Editing a nanobody against an Undibacterium glutaredoxin

The target is a glutaredoxin family protein from Undibacterium: MNQFTLYSRSYCHLCDDMLQQLLPYQAQYAFEIKVIDLDTEASPELLAIYDELVPVLLGQKEGAEPQQICHYFLDAVKLKAFFDE

The starting nanobody, numbered sequentially along its chain: QVQLVESGGGLVQPGGSLRLSCVASGFSSLSFRVYAMGWFRQAPGKEREGLSRIAGYPETRTSYSDSVKGRFTISRDNAKNTVYLQMNSLKPEDTAVYYCARGKYPSRYSTEYAYWGQGTQVTVSS

Structure prediction before any mutation:
């Protein structure tokens, strides 16, 4: 099963928007979603990478490494390309 | 930080009814509506038992354990950040501490819960 990780922050309207646009795709595609809040759960290393980029959506095929799909806004073209791989 | 507070427990005679409420409060990056919510109970000397689950947006599904199906109803009011458990036809066997919980992740495939209330006592006795 594909897995998405959403890097988020507290009080993040863009993060909420991205998630709510992603969730309806579960009607057509099987995937799990993990959410990591950088303000409460991030290591200093994750903060250094993602602090100014949230929301960041990573996608991971079973048995593969995570890859960044998009950030700030959901990119439907890249998302569908990820599903079709 | 998300906090869950249950209310509505108490003492009731067999055959009676109670309605439990669970209000979510605190800071969250994501809307309450995207998370599944569940009701659980634990009687003394027993393991915690899952009773019911209501899915998060965009789904509307509910599910029930066989022990409560037909007697209990889960519902939610996303505008009030609240989930409910309507308990009818109560039996002495329903005596327990009742807990609500919020799903850890906003995924229809996840069964993991991360946030738990302190519980509310329900006692069914004649």
């Amino acid at each position: 099963m594909n897995q998405f990780t959403l890097y988020s922050r507290s009080y993040c309207h863009l993060c909420d928007d991205m998630l709510q646009q992603l969730l309806p795709y579960q009607a057509q595609y099987a995937f799990e979603i993990k959410v990591i809040d950088l303000d409460t759960e991030a290591s200093p290393e994750l903060l250094a990478i993602y602090d100014e980029l949230v929301p960041v959506l990573l996608g991971q095929k079973e048995g593969a490494e995570p890859q960044q799909i998009c950030h700030y806004f959901l990119d439907a073209v890249k998302l569908k390309a990820f599903f079709d791989e | 930080q998300v906090q869950l507070v249950e209310s509505g427990g108490g003492l009731v005679q067999p055959g009676g009814s109670l309605r439990l409420s669970c209000v979510a409060s605190g800071f969250s990056s994501l809307s309450f509506r995207v998370y599944a919510m569940g009701w659980f109970r634990q009687a003394p000397g027993k393991e915690r038992e899952g009773l019911s689950r209501i899915a998060g947006y965009p789904e509307t599904r509910t599910s029930y354990s066989d022990s409560v199906k037909g007697r209990f109803t889960i519902s939610r009011d996303n505008a009030k950040n609240t989930v409910y458990l309507q308990m009818n036809s109560l039996k002495p066997e329903d005596t327990a501490v009742y807990y609500c919980a919020r799903g850890k992740y906003p995924s229809r495939y996840s069964t993991e819960y991360a946030y738990w209330g302190q519980g509310t006592q329900v006692t069914v006795s004649s």

All structures and binding outcomes here come from prediction, and none has been measured.

Trial 1 changes the binder's serine 29 to glutamate and leucine 30 to tyrosine, both in CDR1, and is computed to be strongly unfavorable against the starting design, our initial reference. Ser29 hydrogen-bonds to target Ser8, while Leu30 rests against target Asp16, Leu19 and Val35. The variant cannot be placed reliably, so we can only infer that extra bulk, or an acid near Asp16, suits this patch poorly.

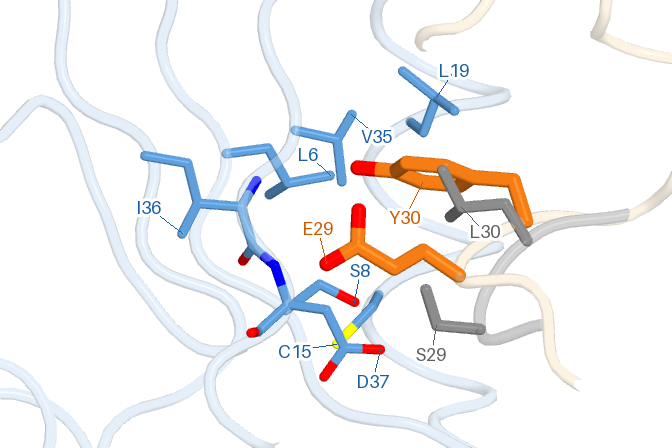
Leucine 30 to tyrosine and serine 29 to glutamate, overlaid on the reference pose near target Ser8, Leu19 and Val35, with old side chains gray, new ones orange and target residues blue. The close-ups each come from a single predicted structure, whose polar contacts are dashed; only those that persist from model to model count as bonds in the text.

Trial 2 changes alanine 55 to valine in CDR2, with glycine 103 to glutamate and proline 106 to isoleucine in CDR3, and the modelled interface improves. Pro106 lies against target Leu19 and Val35. Ile106 contacts target Leu19 and Ile33, and its backbone hydrogen-bonds to Gln26 and to the backbone of Ile33. Proline has no amide hydrogen, so replacing it plausibly lets the loop pair with the target's strand.

The pose also shifts. Binder Gly26 and Tyr35 gain hydrogen bonds to target Thr40 and Val35, respectively, while binder Phe27 leaves target Tyr11 and Ser29 loses its bond to target Ser8. Positions 55 and 103 make no persistent contact but could contribute indirectly. All three edits pass into the new reference.

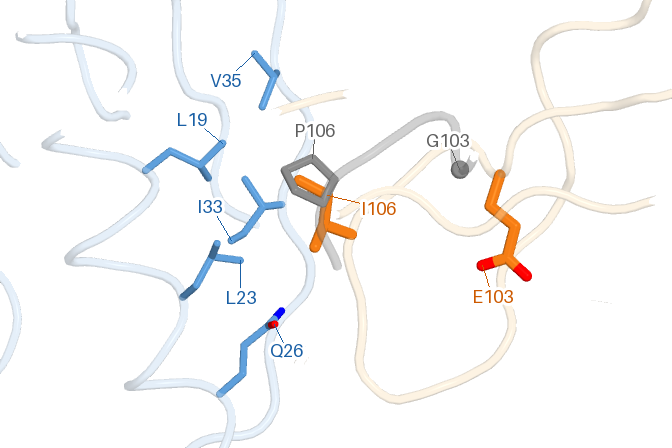
Proline 106 to isoleucine and glycine 103 to glutamate, with target Leu19, Gln26, Ile33 and Val35.

In trial 3, tyrosine 57 to isoleucine, lysine 104 to tryptophan and arginine 108 to leucine are together expected to hurt. In CDR2, Ile57 keeps the tyrosine's contact with target Leu23 and adds Gln20. In CDR3, Trp104 only grazes target Lys34, and Leu108 meets target Gln26 through its backbone. The binder shifts, taking its Leu30 off target Asp16 and Leu19 and onto Val35, which may be a poor exchange. The reference stands.

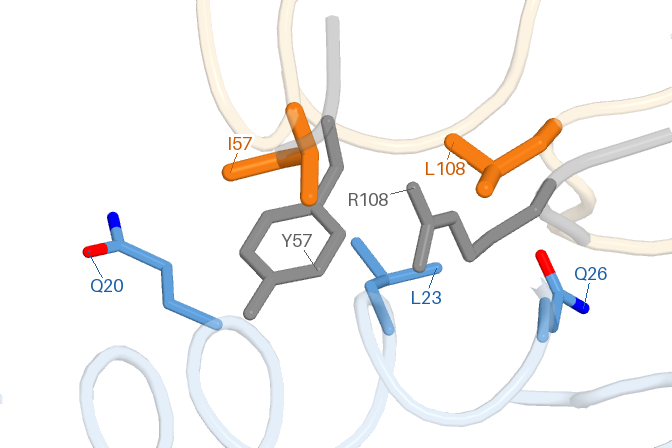
Tyrosine 57 to isoleucine and arginine 108 to leucine beside target Gln20, Leu23 and Gln26, with the reference overlaid on the new pose.

Trial 4 changes valine 34 to leucine in CDR1 and arginine 108 to isoleucine, and the modelled interface deteriorates. Residue 34 trades target Leu23 for Leu19, while Ile108 stays against target Gln26. Binder Ile106 loses its packing with target Ile33, and Tyr109 leaves target Met1. The longer leucine may intrude where Ile106 already meets Leu19. Neither edit is kept.

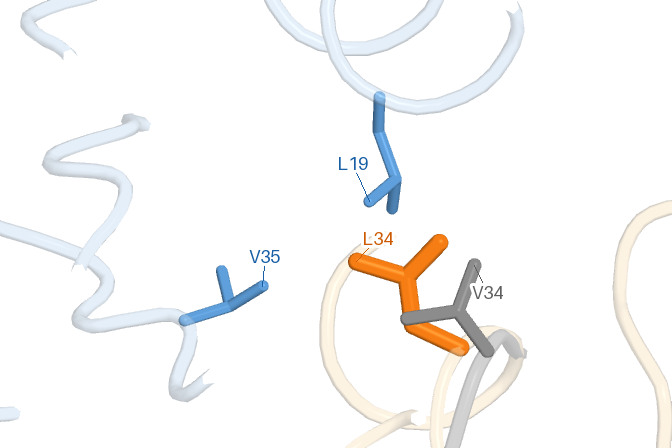
Valine 34 to leucine near target Leu19 and Val35, with the reference overlaid on the new pose.

Trial 5 combines valine 34 to proline, tyrosine 105 to valine and isoleucine 106 to glutamate, and is computed to be highly unfavorable. In the reference, Val34 touches target Leu23, and Tyr105 lies along target Glu32 to Lys34 while hydrogen-bonding to Gln3. No dependable pose emerges for the variant. A charge in Ile106's hydrophobic seat, a lost aromatic ring and a constrained CDR1 backbone could each be responsible.

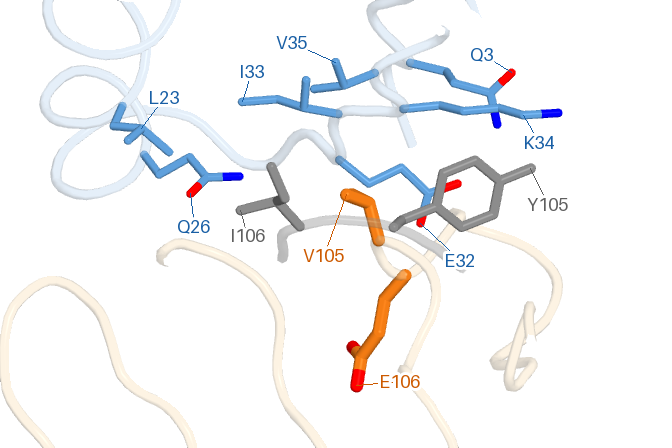
Isoleucine 106 to glutamate and tyrosine 105 to valine, overlaid on the reference pose near target Gln3, Glu32, Ile33 and Lys34.

Trial 6, tyrosine 109 to phenylalanine and tyrosine 115 to arginine in CDR3, is computed to be about neutral. Residue 109 loses its contact with target Met1, while the previously unengaged position 115 forms a salt bridge with target Glu41. These changes may cancel, or both may matter little. The reference is unchanged.

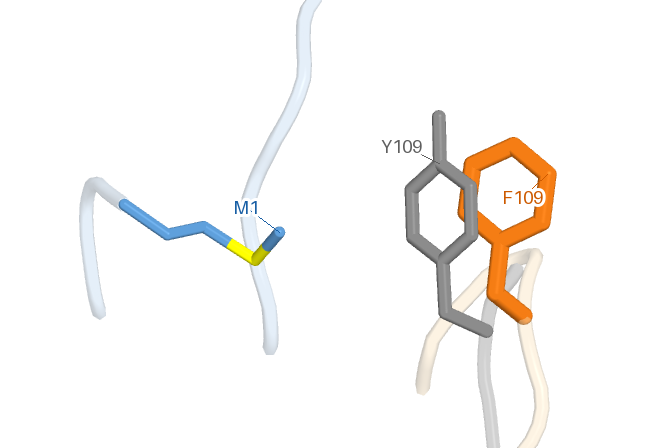
Tyrosine 109 to phenylalanine, with target Met1.

Trial 7 changes glycine 26 to tyrosine, tyrosine 35 to alanine and serine 107 to aspartate, and is expected to hurt considerably. In the reference, the Gly26 backbone bonds to target Thr40, Tyr35 bonds to the backbone of target Val35, and Ser107 skims target Gln26, Phe31 and Glu32. The variant's placement is uncertain, but an aspartate near Glu32 could be repelled, and the other edits could reshape CDR1.

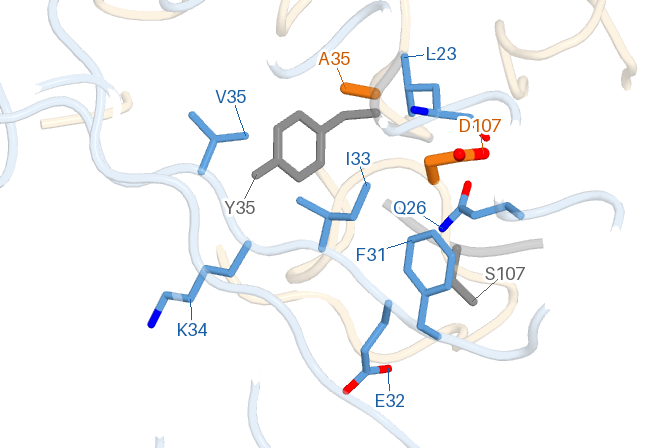
Serine 107 to aspartate and tyrosine 35 to alanine, overlaid on the reference pose near target Gln26, Phe31, Glu32 and Val35.

With tyrosine 35 to histidine and tyrosine 57 to arginine in trial 8, the modelled interface deteriorates. His35 still touches target Val35 but lacks the tyrosine's hydrogen bond. Arg57 merely brushes target Leu23 and Gln26, whereas Tyr57 sits against Leu23. A flexible, charged side chain is probably a poorer cover for that leucine, though the two effects cannot be separated.

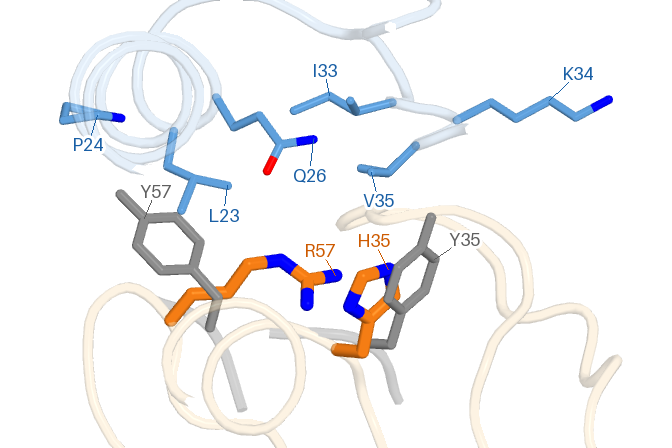
Tyrosine 57 to arginine and tyrosine 35 to histidine, with target Leu23, Gln26 and Val35.

Trial 9 changes tyrosine 35 to glutamine, alanine 36 to glycine and arginine 108 to leucine, and the modelled interface holds roughly level. Gln35 and Gly36 make no lasting contact, and Leu108 takes the arginine's place against target Gln26. Binder Tyr109 gains target Ala30 as Ile106 loses packing with target Ile33. The Tyr35 hydrogen bond thus appears dispensable here, so its loss may not explain trial 8. The edits are not carried forward.

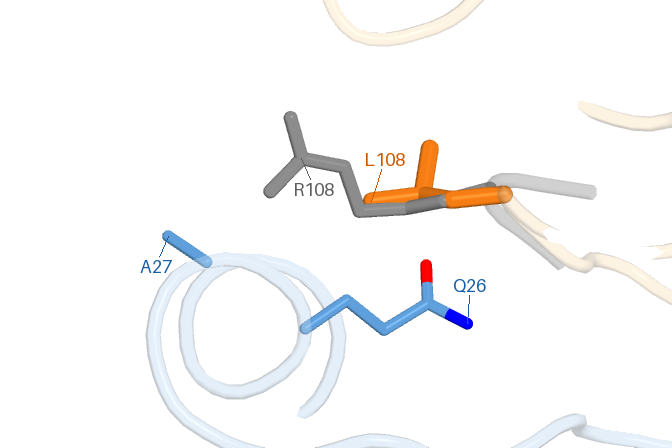
Arginine 108 to leucine, with target Gln26 and Ala27.

Trial 10 pairs serine 31 to tyrosine with isoleucine 106 to serine, and is computed to be very unfavorable. In the reference, Ser31 of CDR1 only skirts target Leu19 and Val35, while Ile106 fits against Leu19 and Ile33. A serine at 106 could still make backbone hydrogen bonds but offers little hydrophobic surface. Without a trustworthy pose, this trial alone cannot assign the loss to either edit.

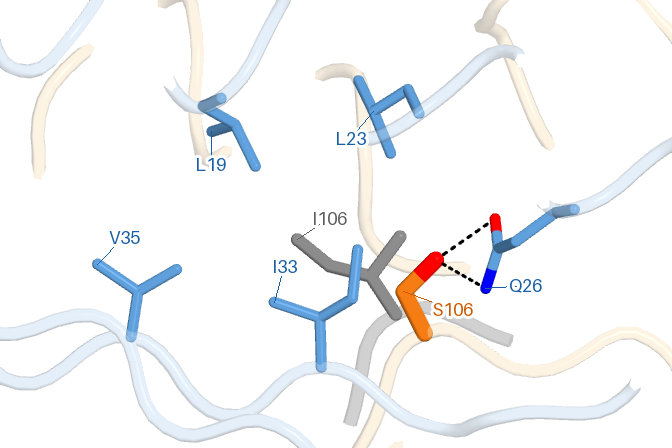
Isoleucine 106 to serine, with target Leu19, Gln26 and Ile33.

In trial 11, leucine 30 to serine, tyrosine 57 to phenylalanine and isoleucine 106 to phenylalanine are expected to hurt badly. The variant finds no convincing placement. Serine removes the bulk that Leu30 lays against target Asp16, Leu19 and Gln20, and a ring at 106 may be too large for the space between helix and strand. Position 57 loses only a hydroxyl, chemically the mildest change.

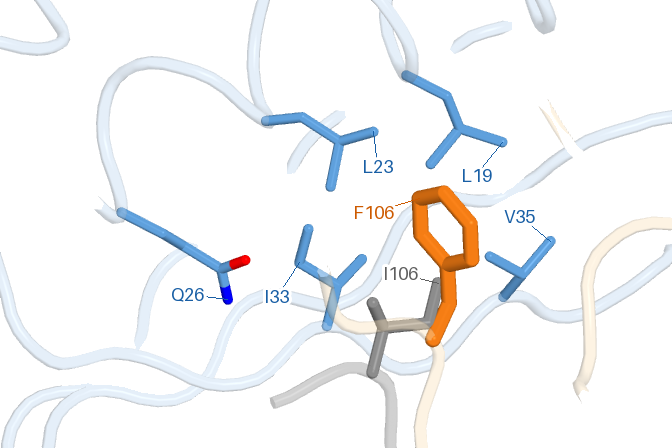
Isoleucine 106 to phenylalanine, with target Leu19, Leu23 and Ile33.

Trial 12 changes serine 28 to lysine and serine 31 to tyrosine, both in CDR1, and the modelled interface improves greatly. Ser28 hardly reaches target Asp16, but Lys28 forms a salt bridge with it and hydrogen-bonds to the backbone of target Arg9 and Ser10. Tyr31 covers target Leu19 and Val35 and hydrogen-bonds to Asp37. Both longer side chains seem to span gaps that the serines leave open.

That apparently outweighs losing the bonds from Gly26 to target Thr40 and from Tyr105 to target Gln3, and bringing binder Lys104 near the like charge of target Lys34. Both edits enter the new reference. Since Tyr31 is accommodated here, Ser106 becomes the likelier cause of the loss in trial 10.

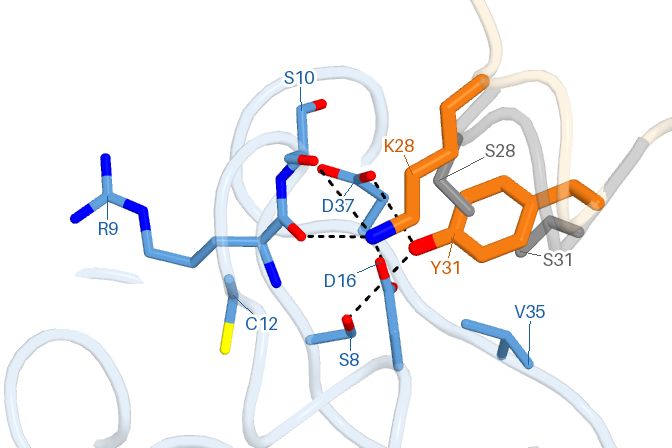
Serine 31 to tyrosine and serine 28 to lysine, with target Arg9, Ser10, Asp16, Val35 and Asp37.

Trial 13, tyrosine 35 to arginine with arginine 108 to leucine, is computed to be strongly unfavorable. Arg35 loses the bond to target Val35 and scarcely meets it, while Leu108 remains against target Gln26. Trial 9 tolerates both Leu108 and the loss of that bond, albeit in an earlier reference, so suspicion falls on arginine's charge or length at 35. The contacts alone do not explain so large a drop.

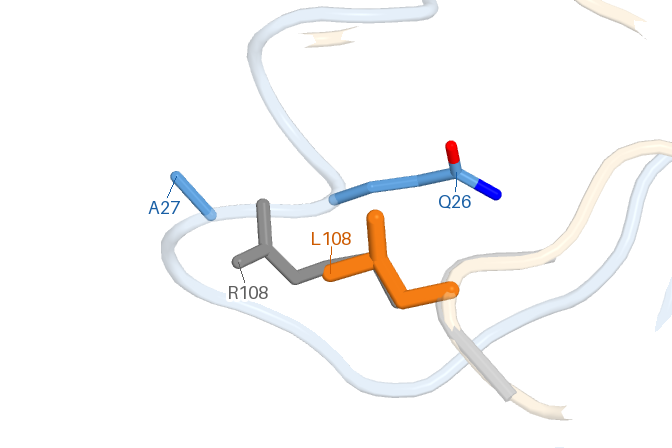
Arginine 108 to leucine beside target Gln26 and Ala27.

Trial 14 changes tyrosine 31 to serine and valine 55 to alanine, and the modelled interface deteriorates sharply. Ser31 makes only glancing contact with target Val35, Asp37 and Glu41, and position 55 remains unengaged. Binder Lys28, though unedited, loses its salt bridge and hydrogen bonds, while binder Arg33 takes up target Asp16. Tyr31 may therefore help position CDR1, although an indirect effect from 55 is possible.

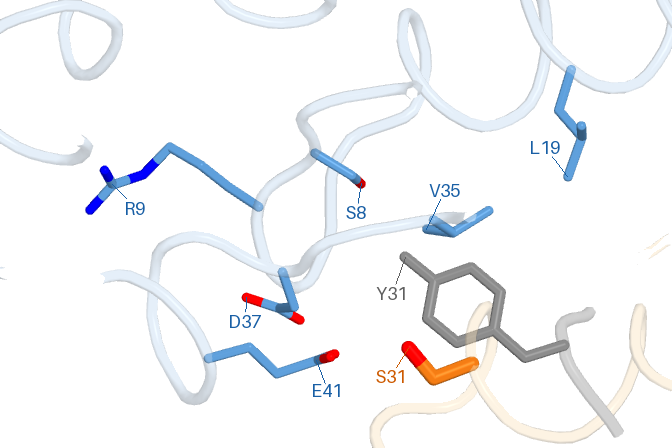
Tyrosine 31 to serine, with target Leu19, Val35, Asp37 and Glu41.

In trial 15, tyrosine 31 to histidine, tyrosine 105 to phenylalanine and serine 107 to glutamate are expected to hurt severely. The pose is too uncertain to yield contacts. Histidine may fall short of target Asp37, and Phe105 keeps the ring that lies along the target strand but drops its hydroxyl. Ser107 sits against target Glu32, so glutamate there could be repelled, as suggested for aspartate in trial 7.

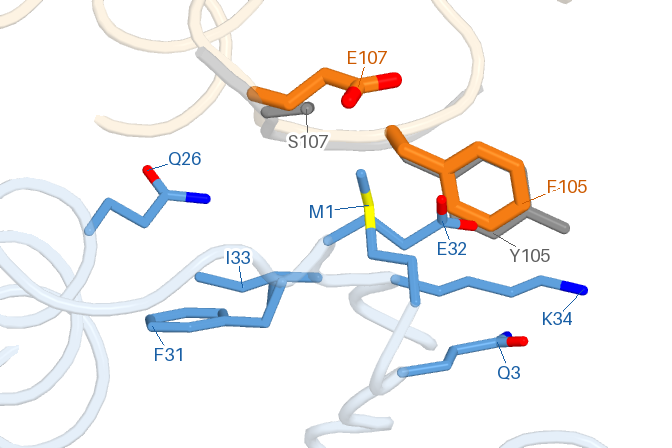
Tyrosine 105 to phenylalanine and serine 107 to glutamate, with target Gln3, Glu32, Ile33 and Lys34.

Trial 16 changes tyrosine 31 to serine, methionine 37 to isoleucine and glycine 56 to glutamate, and is computed to be markedly unfavorable. Ser31 retains none of the tyrosine's contacts, and binder positions 37 and 56 have no stable contact before or after. Lys28 loses its bond to target Arg9, and separating Lys104 from target Lys34 does not compensate. Together with trial 14, this points to Tyr31 as important, though neither trial isolates it.

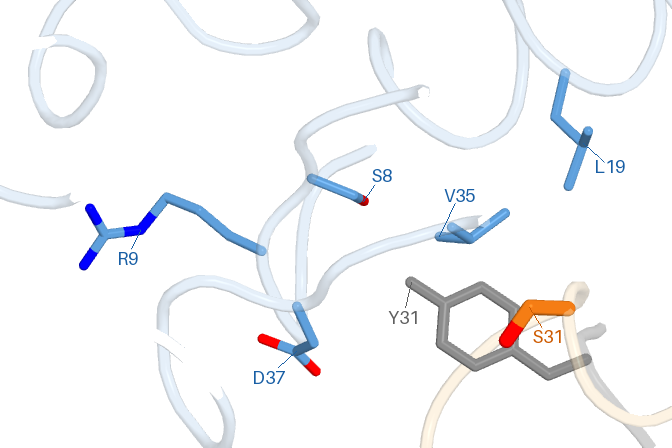
Tyrosine 31 to serine, with target Arg9, Leu19, Val35 and Asp37.

The best design is the reference from trial 12, which carries Lys28, Tyr31, Val55, Glu103 and Ile106. It is computed to be far more favorable than the start, with moderate confidence in its modelled interface.

Its sequence: QVQLVESGGGLVQPGGSLRLSCVASGFKSLYFRVYAMGWFRQAPGKEREGLSRIVGYPETRTSYSDSVKGRFTISRDNAKNTVYLQMNSLKPEDTAVYYCAREKYISRYSTEYAYWGQGTQVTVSS

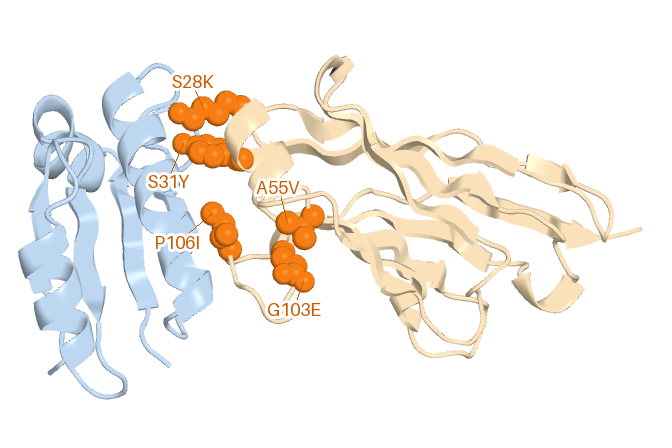
The whole final complex, with the target pale blue, the binder pale orange and side chains that differ from the start as orange spheres.

The predictions favor a binder that covers the target's hydrophobic patch of Leu19, Leu23, Ile33 and Val35 and makes polar contacts around it. In CDR3, they favor a medium-sized aliphatic residue at 106 whose backbone can pair with target Ile33, flanked by tyrosine at 105 and a small, neutral residue at 107. In CDR1, they favor lysine at 28 to reach target Asp16, leucine at 30 against the helix, and tyrosine at 31 to cover the patch while bonding to target Asp37. Binder Val34 and Tyr57 cover target Leu23, while binder positions 108, 109 and 115 appear more tolerant.

Designs are predicted to fare poorly with a polar or aromatic residue at binder position 106, an acid at 107, arginine at 35 or 57, serine or tyrosine at 30, or a smaller residue in place of Tyr31. Because every trial combines edits, each of these preferences remains an inference.